Biochemist: One glutamate, at the end of a target helix, meets both chains of this antibody Fv. The target is a winged helix-turn-helix transcriptional regulator from a Clostridiales bacterium.

Target: MDNQMLRKASRMLKTMADPTRLRILLVLGEGEISVKELCEQLGMEQSAISHQLSVLRRERLVTSRRQGRNSLYAPCDHHIYTLIDQVREHVEEL

Starting design: VH: EVQLLESGGGLVQPGGSLRLSCAASGFTISSYAMSWVRQAPGKGLEWVSAIRAVTGYTYYADSVKGRFTISRDNSKNTLYLQMNSLRAEDTAVYYCAKSSLGFAYWGQGTLVTVSS VL: DIQMTQSPSSLSASVGDRVTITCRASQSVLDWLNWYQQKPGKAPKLLIYAASNLQSGVPSRFSGSGSGTDFTLTISSLQPEDFATYYCQQVLRSSSITFGQGTKVEIK

Predicted starting complex, target first:
Amino acid sequence: MDNQMLRKASRMLKTMADPTRLRILLVLGEGEISVKELCEQLGMEQSAISHQLSVLRRERLVTSRRQGRNSLYAPCDHHIYTLIDQVREHVEEL
Amino acid sequence: EVQLLESGGGLVQPGGSLRLSCAASGFTISSYAMSWVRQAPGKGLEWVSAIRAVTGYTYYADSVKGRFTISRDNSKNTLYLQMNSLRAEDTAVYYCAKSSLGFAYWGQGTLVTVSS
Amino acid sequence: DIQMTQSPSSLSASVGDRVTITCRASQSVLDWLNWYQQKPGKAPKLLIYAASNLQSGVPSRFSGSGSGTDFTLTISSLQPEDFATYYCQQVLRSSSITFGQGTKVEIK
């Protein structure tokens, strides 16, 4: 792994390390969800959730699609889900 | 090792109620999403209900909304399905499963028969 | 709901045959598609998750491919223990998980 790849990996991991963004990623790993539902289920304001989702999307950790008036979010692919799942399992073993 | 054990199935009349239990071992039930999946005799698999790990929100198939309630008791590490207003079409083997990207862990199933 | 349609509904094949089962989603499920094997009287067994990832302990003769709406399960060389019914499943939305109707594989 060259230095450019290390910097990309480090930036991705730093973005994921935030407790709020990690909580969002855990919810998305259980299935696609709208911004409205995410706000409701996490007890957070829409502006805060939308900000966090934009940070995650910029780093290619989540993807979105439109369904009617809703923006639906999911992990970008199964690699992100698997990584978060492994972290959860490791932490539960501590 | 992860194990799931369903119980509470049996024969019940239409309009009756039944509560299924799914005892989990080898993992903390509240840390993972859980689902109920049923299979009518000679038929395919039908997802019934799920509960999210992080938020605890519940979801139901349209065929059971308003009649079935999924819940969990974290102190007993047990998942439940309360089934009310039962109908003949609810006759099936009911499985609980640890929900994830793939459902890798299932119980052995418990039979519910709804018949006059 | 996202409807999952499998083809064929059943098939007969000989030991050693290459078997292909398809699954079509009524709208994109990205790669959130699983395959299961089920034998009579048993719970389903996960074979493939996320369209193409082989579950631990599953023989390498099983493989999955596809994304979006069209998915394929392949058994490269059918074995006697592969007599079963196979299901696809989408898990894109927590609110509406759906299975295909199943494909019964019979050994000639």

Structural biologist: That is Glu30, numbering sequentially along each chain, as for the antibody's heavy chain (HC) and light chain (LC). It forms a salt bridge with HC Arg52. Every structure and binding change here is computed, and none is confirmed by measurement.

Biochemist: Each step modifies the template, the best design so far. HC Ser31, in CDR-H1, grazes target Arg88 and Glu92. Does HC S31T make a better or worse binder?

Structural biologist: Neither; predicted binding stays comparable, so the template stands. Threonine hydrogen-bonds to Glu92, apparently for little gain.

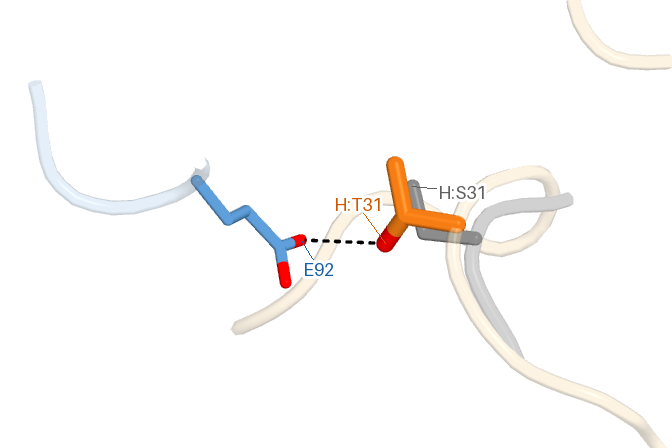
HC S31T beside target Glu92, with the old side chain gray, the new one orange and target residues blue. Each close-up shows one of several predicted models, with close polar atoms joined by dashes; the text counts only contacts that most of the models share.

Biochemist: HC Ala53, in CDR-H2, bonds through its backbone to target Glu30. LC Leu92, in CDR-L3, packs against target Glu32 and pairs with its backbone. True or false: HC A53S + LC L92I favors binding.

Structural biologist: True, by prediction, and both enter the template. The old contacts persist, serine adds a hydrogen bond to Glu30, and LC Leu30 now touches target Arg65. The added hydroxyl plausibly helps, though the swaps share the credit.

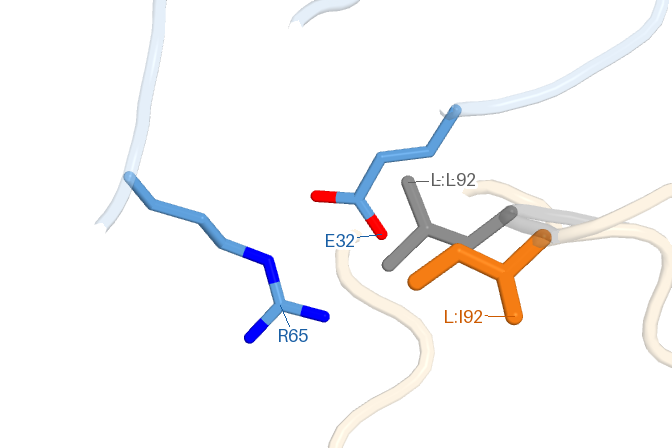
LC L92I with target Glu32 and Arg65.

Biochemist: LC Trp32, in CDR-L1, lies against target Gly29, Gly31 and Pro75. Would LC W32E disrupt binding?

Structural biologist: Yes, modelled binding suffers. Glutamate merely brushes target Tyr81, and LC Asn53 loses a hydrogen bond to target His78. Glycines leave backbone exposed, which a broad ring probably covers better than a small charged group.

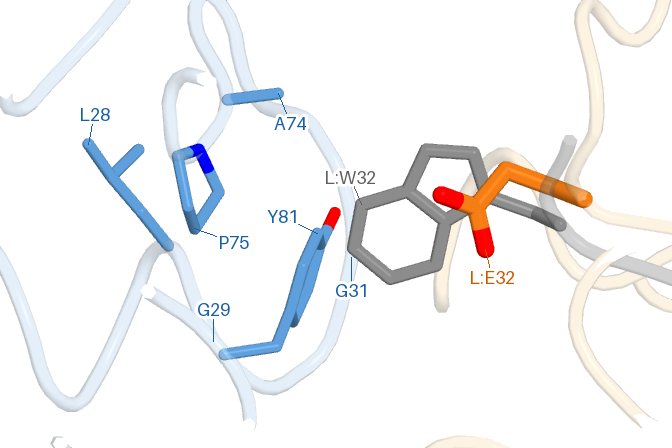
LC W32E with target Leu28, Gly29, Gly31, Ala74, Pro75 and Tyr81.

Biochemist: HC Tyr57, in CDR-H2, rests on target Gln41, and LC Ile92 on target Glu32. Would you expect HC Y57M + LC I92V to destabilise the complex?

Structural biologist: Yes, it is predicted to be less stable. Both replacements keep those contacts and LC Ser28 gains bonds to target Arg65, but HC Arg52 loses its hydrogen bond to Gln41. Either smaller side chain might fit less snugly.

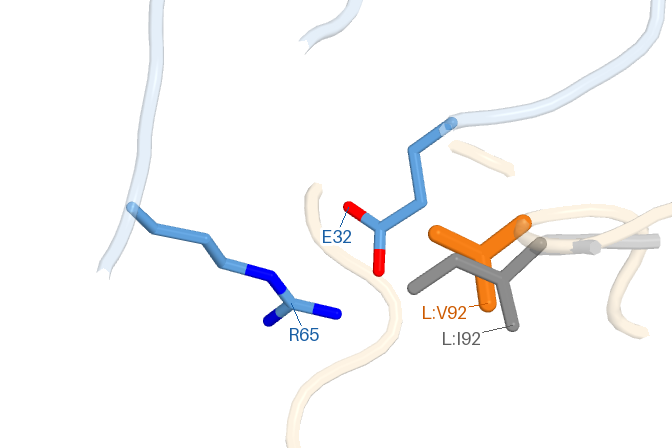
LC I92V with target Glu32 and Arg65.

Biochemist: HC Tyr32 packs against target Arg88 and bonds to Glu92, while HC Ala33 touches target Glu30. Is HC Y32R + A33N better or worse?

Structural biologist: Worse, in the prediction. Arginine forms salt bridges with target Asp85 and Glu92 but sits near the positive Arg88, and asparagine still touches Glu30. Repulsion, or crowding by asparagine, may outweigh the new bridges.

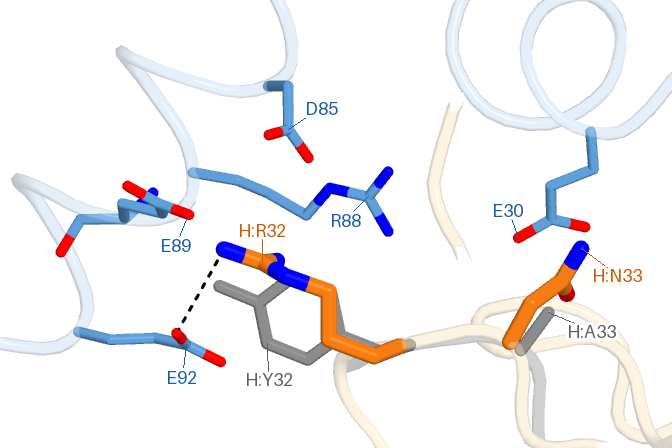
HC Y32R + A33N with target Glu30, Asp85, Arg88, Glu89 and Glu92.

Biochemist: HC Ser53 holds target Glu30 by backbone and side chain. True or false: HC S53H favors binding.

Structural biologist: False; it is predicted to disfavor binding. Histidine still bonds to Glu30 and also reaches target Leu26 and Arg88. The contacts don't explain the loss, though the ring may be too bulky here.

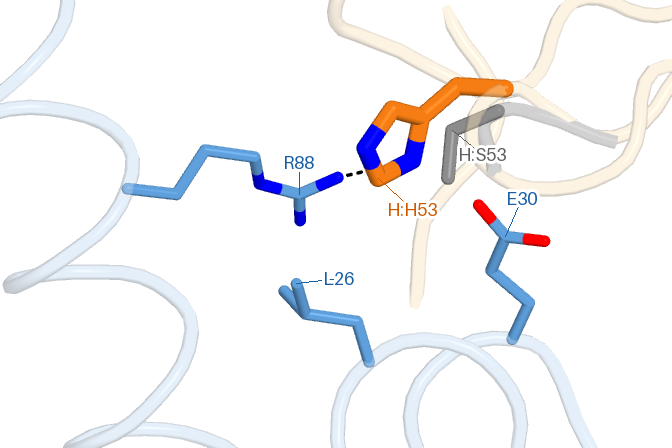
HC S53H with target Leu26, Glu30 and Arg88.

Biochemist: HC Leu101, in CDR-H3, packs against target Tyr81 and makes a backbone hydrogen bond to it. Would HC L101A disrupt binding?

Structural biologist: No, computed binding looks undisturbed, and the template stays. Alanine still touches Tyr81 without that bond, so neither the bond nor leucine's bulk seems essential.

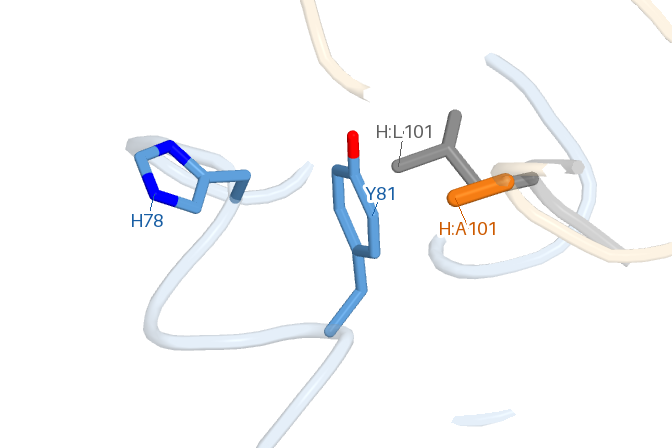
HC L101A with target His78 and Tyr81.

Biochemist: LC Arg93, in CDR-L3, forms a salt bridge with target Glu32, bonds to Gln67 and lies near Arg65. HC Ser53 bonds to target Glu30. Would HC S53V + LC R93L destabilise the complex?

Structural biologist: Yes, severely, by prediction. No reliable binding arrangement emerges, so the new contacts are unknown. Replacing polar partners of two glutamates with hydrocarbon is a likely cause, but I can't divide the blame.

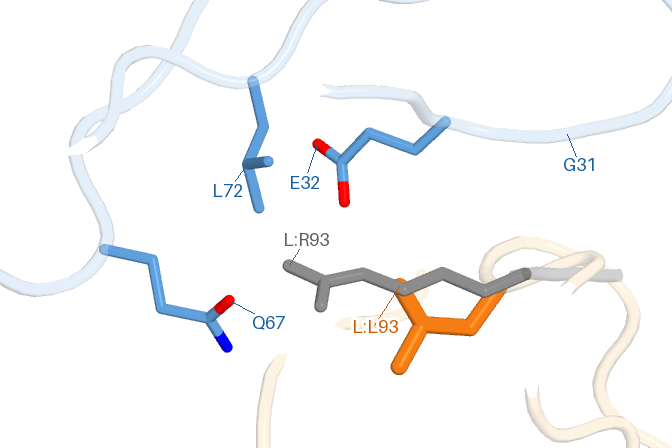
LC R93L with target Gly31, Glu32, Gln67 and Leu72.

Biochemist: HC Tyr57 packs against target Gln41, and HC Tyr59 hydrogen-bonds to it. How does HC Y57L + Y59F compare?

Structural biologist: It is predicted to be a far worse binder. Leucine still touches Gln41, but phenylalanine has no lasting target contact. HC Arg52 also lets go of Gln41, bonding to target Gly31's backbone. Leaving the glutamine's amide short of partners probably costs more than that recovers.

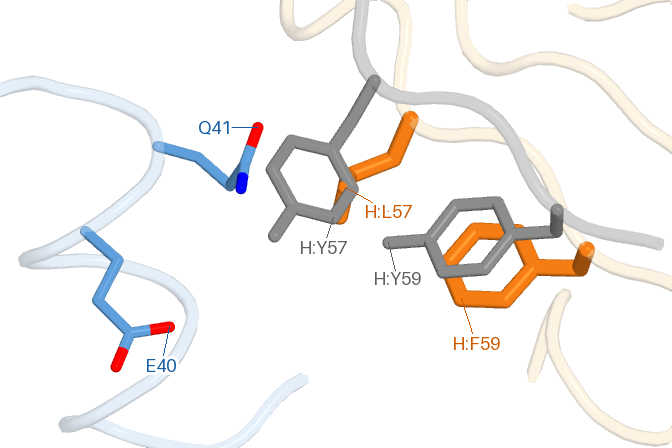
HC Y57L + Y59F with target Glu40 and Gln41.

Biochemist: HC Thr28, in CDR-H1, only skims target Glu92. True or false: HC T28R favors binding.

Structural biologist: False; predicted binding is about the same, so threonine stays. Arginine packs and hydrogen-bonds with Glu92, while LC Trp32 loses target Gly29 and LC Arg93 loses its bridge to target Glu32. The gains and losses may cancel.

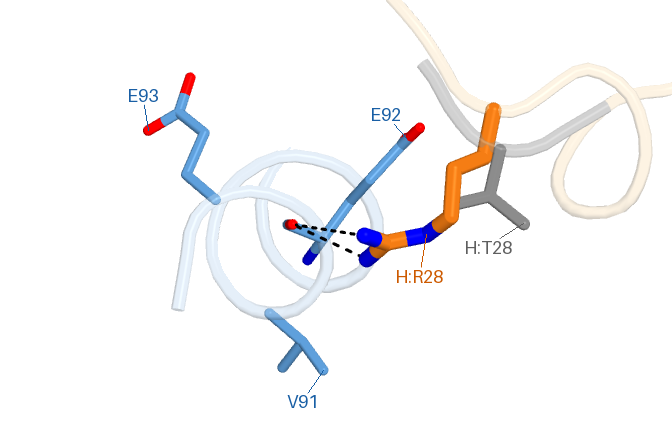
HC T28R with target Val91, Glu92 and Glu93.

Biochemist: Would HC Y57F, at the tyrosine resting on target Gln41, disrupt binding?

Structural biologist: No, it looks undisturbed in the model, and the template is unchanged. Phenylalanine also packs against Gln41, so this hydroxyl seems dispensable. The ring may matter, although methionine and leucine each came with another swap.

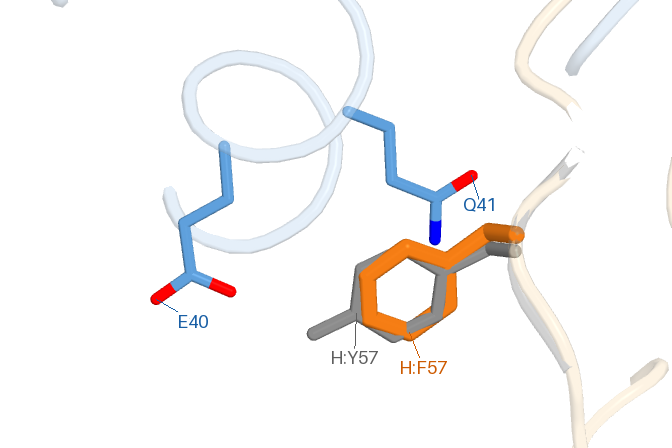
HC Y57F with target Glu40 and Gln41.

Biochemist: HC Arg52, in CDR-H2, bridges to target Glu30 and bonds to Gln41 and the Val27 backbone. HC Leu101 contacts target Tyr81. Would HC R52I + L101I destabilise the complex?

Structural biologist: Yes, the modelled complex is less stable. HC Ile52 only packs against Glu30, and HC Ile101 just grazes target His78. Since position 101 tolerates alanine, I suspect the lost arginine network, though isoleucine's branching could hurt too.

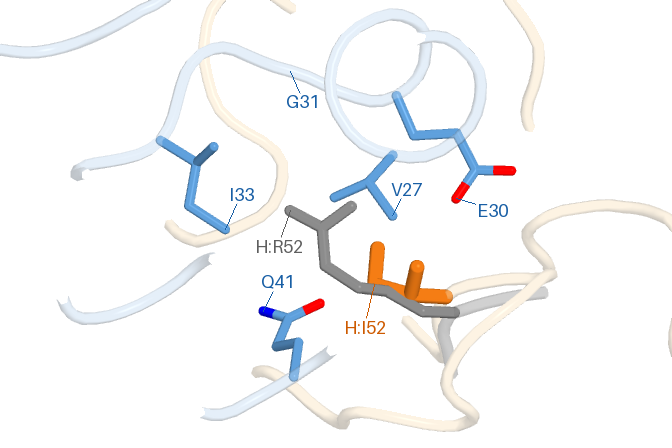
HC R52I with target Val27, Glu30, Gly31, Ile33 and Gln41.

Biochemist: LC Ile92 pairs with target Glu32, and LC Ser94 bonds to target Glu30's backbone. Is LC I92L + S94A better or worse?

Structural biologist: Neither; it is predicted to be comparable and isn't kept. Leucine preserves the pairing, alanine loses the bond, and LC Arg93 moves its salt bridge from Glu32 to target Glu37. That shift may compensate, or the serine's bond may count for little.

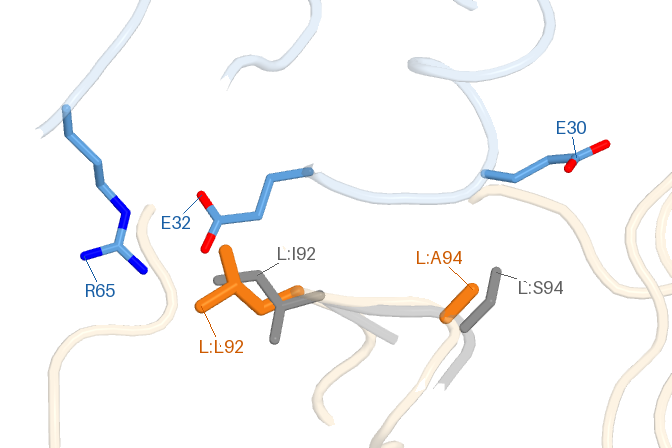
LC I92L + S94A with target Glu30, Glu32 and Arg65.

Biochemist: HC Leu101 still has its packing and backbone bond to target Tyr81. True or false: HC L101P favors binding.

Structural biologist: True, as computed, and proline joins the template. It packs against Tyr81 without the bond, and HC Val54 loses contact with target Val27. Those contacts don't explain a gain. Alanine makes no difference here, so perhaps proline's ring holds CDR-H3 in a suitable shape.

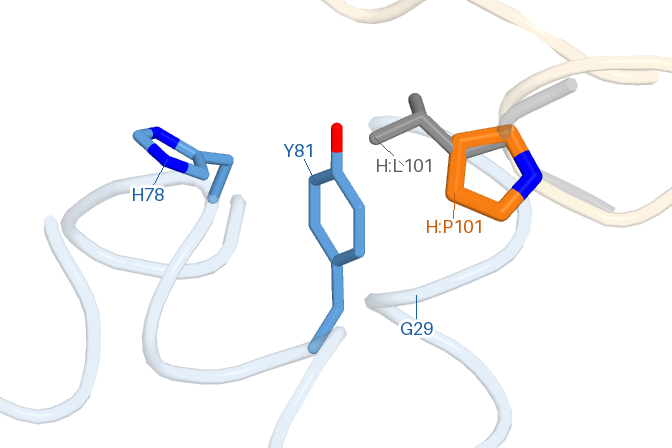
HC L101P with target Gly29, His78 and Tyr81.

Biochemist: HC Ser53 bonds to target Glu30, and HC Tyr57 lies on target Gln41. Would HC S53T + Y57R disrupt binding?

Structural biologist: Yes, the predicted loss is large. Threonine keeps the backbone bond but loses the side-chain one. Arginine packs against Gln41, while HC Arg52 leaves it for the backbone of Glu30 and Gly31. Branching at 53, or a second positive charge near Arg52, could upset this network.

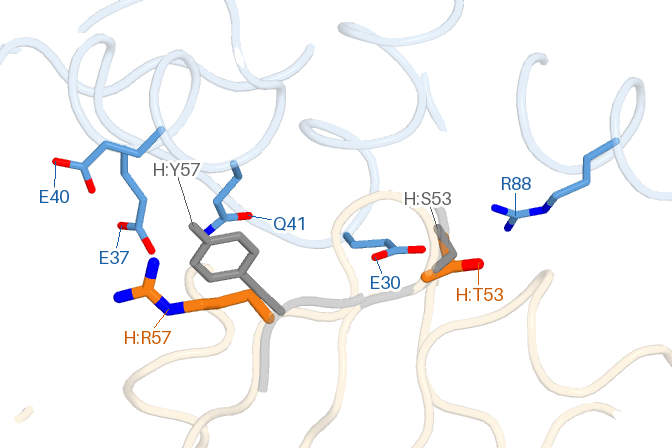
HC S53T + Y57R with target Glu30, Glu37, Glu40, Gln41 and Arg88.

Biochemist: LC Leu30, in CDR-L1, touches target Arg65, and LC Val91, in CDR-L3, brushes target Glu30 and Gly31. Would LC L30R + V91S destabilise the complex?

Structural biologist: No, it is predicted to be stabilised, and both swaps are kept. LC Arg30 bridges to target Glu32, while LC Arg93 bridges to target Glu37, away from Arg65's like charge. Serine's contact stays faint, but LC Trp32 now also packs against Glu30. Better charge pairing is a plausible reason, though neither swap is tested alone.

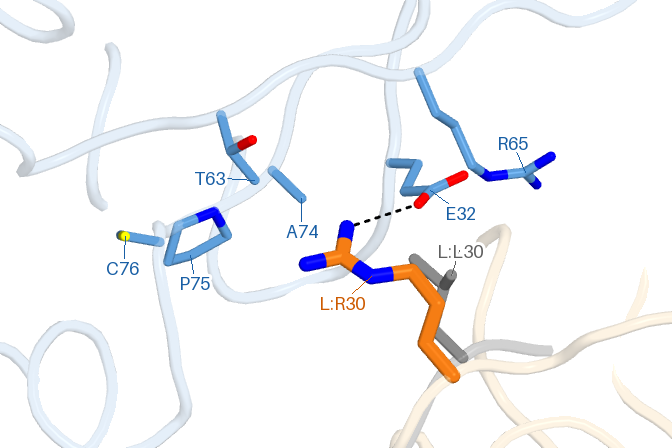
LC L30R with target Glu32, Thr63, Arg65, Ala74, Pro75 and Cys76.

Biochemist: Which design is best overall?

Structural biologist: That one, carrying HC A53S + L101P and LC L30R + V91S + L92I. It is predicted to bind far better than the start, with a confidently modelled interface.

Final design: VH: EVQLLESGGGLVQPGGSLRLSCAASGFTISSYAMSWVRQAPGKGLEWVSAIRSVTGYTYYADSVKGRFTISRDNSKNTLYLQMNSLRAEDTAVYYCAKSSPGFAYWGQGTLVTVSS VL: DIQMTQSPSSLSASVGDRVTITCRASQSVRDWLNWYQQKPGKAPKLLIYAASNLQSGVPSRFSGSGSGTDFTLTISSLQPEDFATYYCQQSIRSSSITFGQGTKVEIK

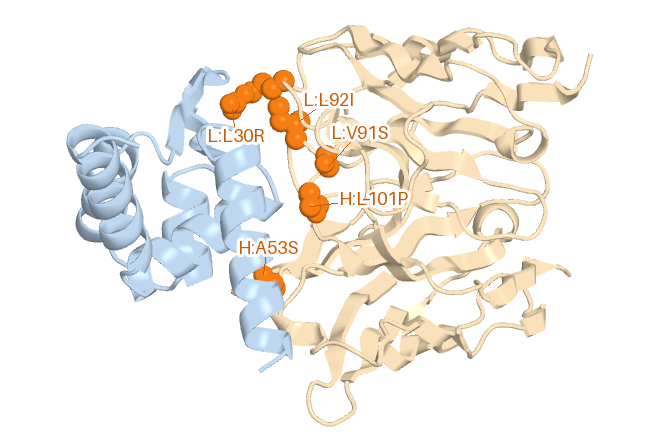
The final complex, with the target pale blue, the binder pale orange and side chains that differ from the start as orange spheres.

Biochemist: So what does this target want?

Structural biologist: The predictions favor polar partners for its acidic patch: HC Arg52 and a small serine at HC 53 for Glu30, and LC Arg30 and Arg93 for Glu32 and Glu37. Target Gln41 seems to want hydrogen bonds from HC Arg52 and Tyr59, with an aromatic ring at HC 57. They also favor LC Trp32 over the target's glycines and Pro75, HC Pro101 against Tyr81, and isoleucine or leucine at LC 92 beside Glu32.

They argue against glutamate at LC 32 and histidine at HC 53. On the weaker evidence of paired swaps, avoid branching at HC 53, arginine at HC 32 or 57, and hydrophobic replacements for HC Arg52, HC Tyr59 or LC Arg93. Extra bonds to target Glu92 bring no predicted gain.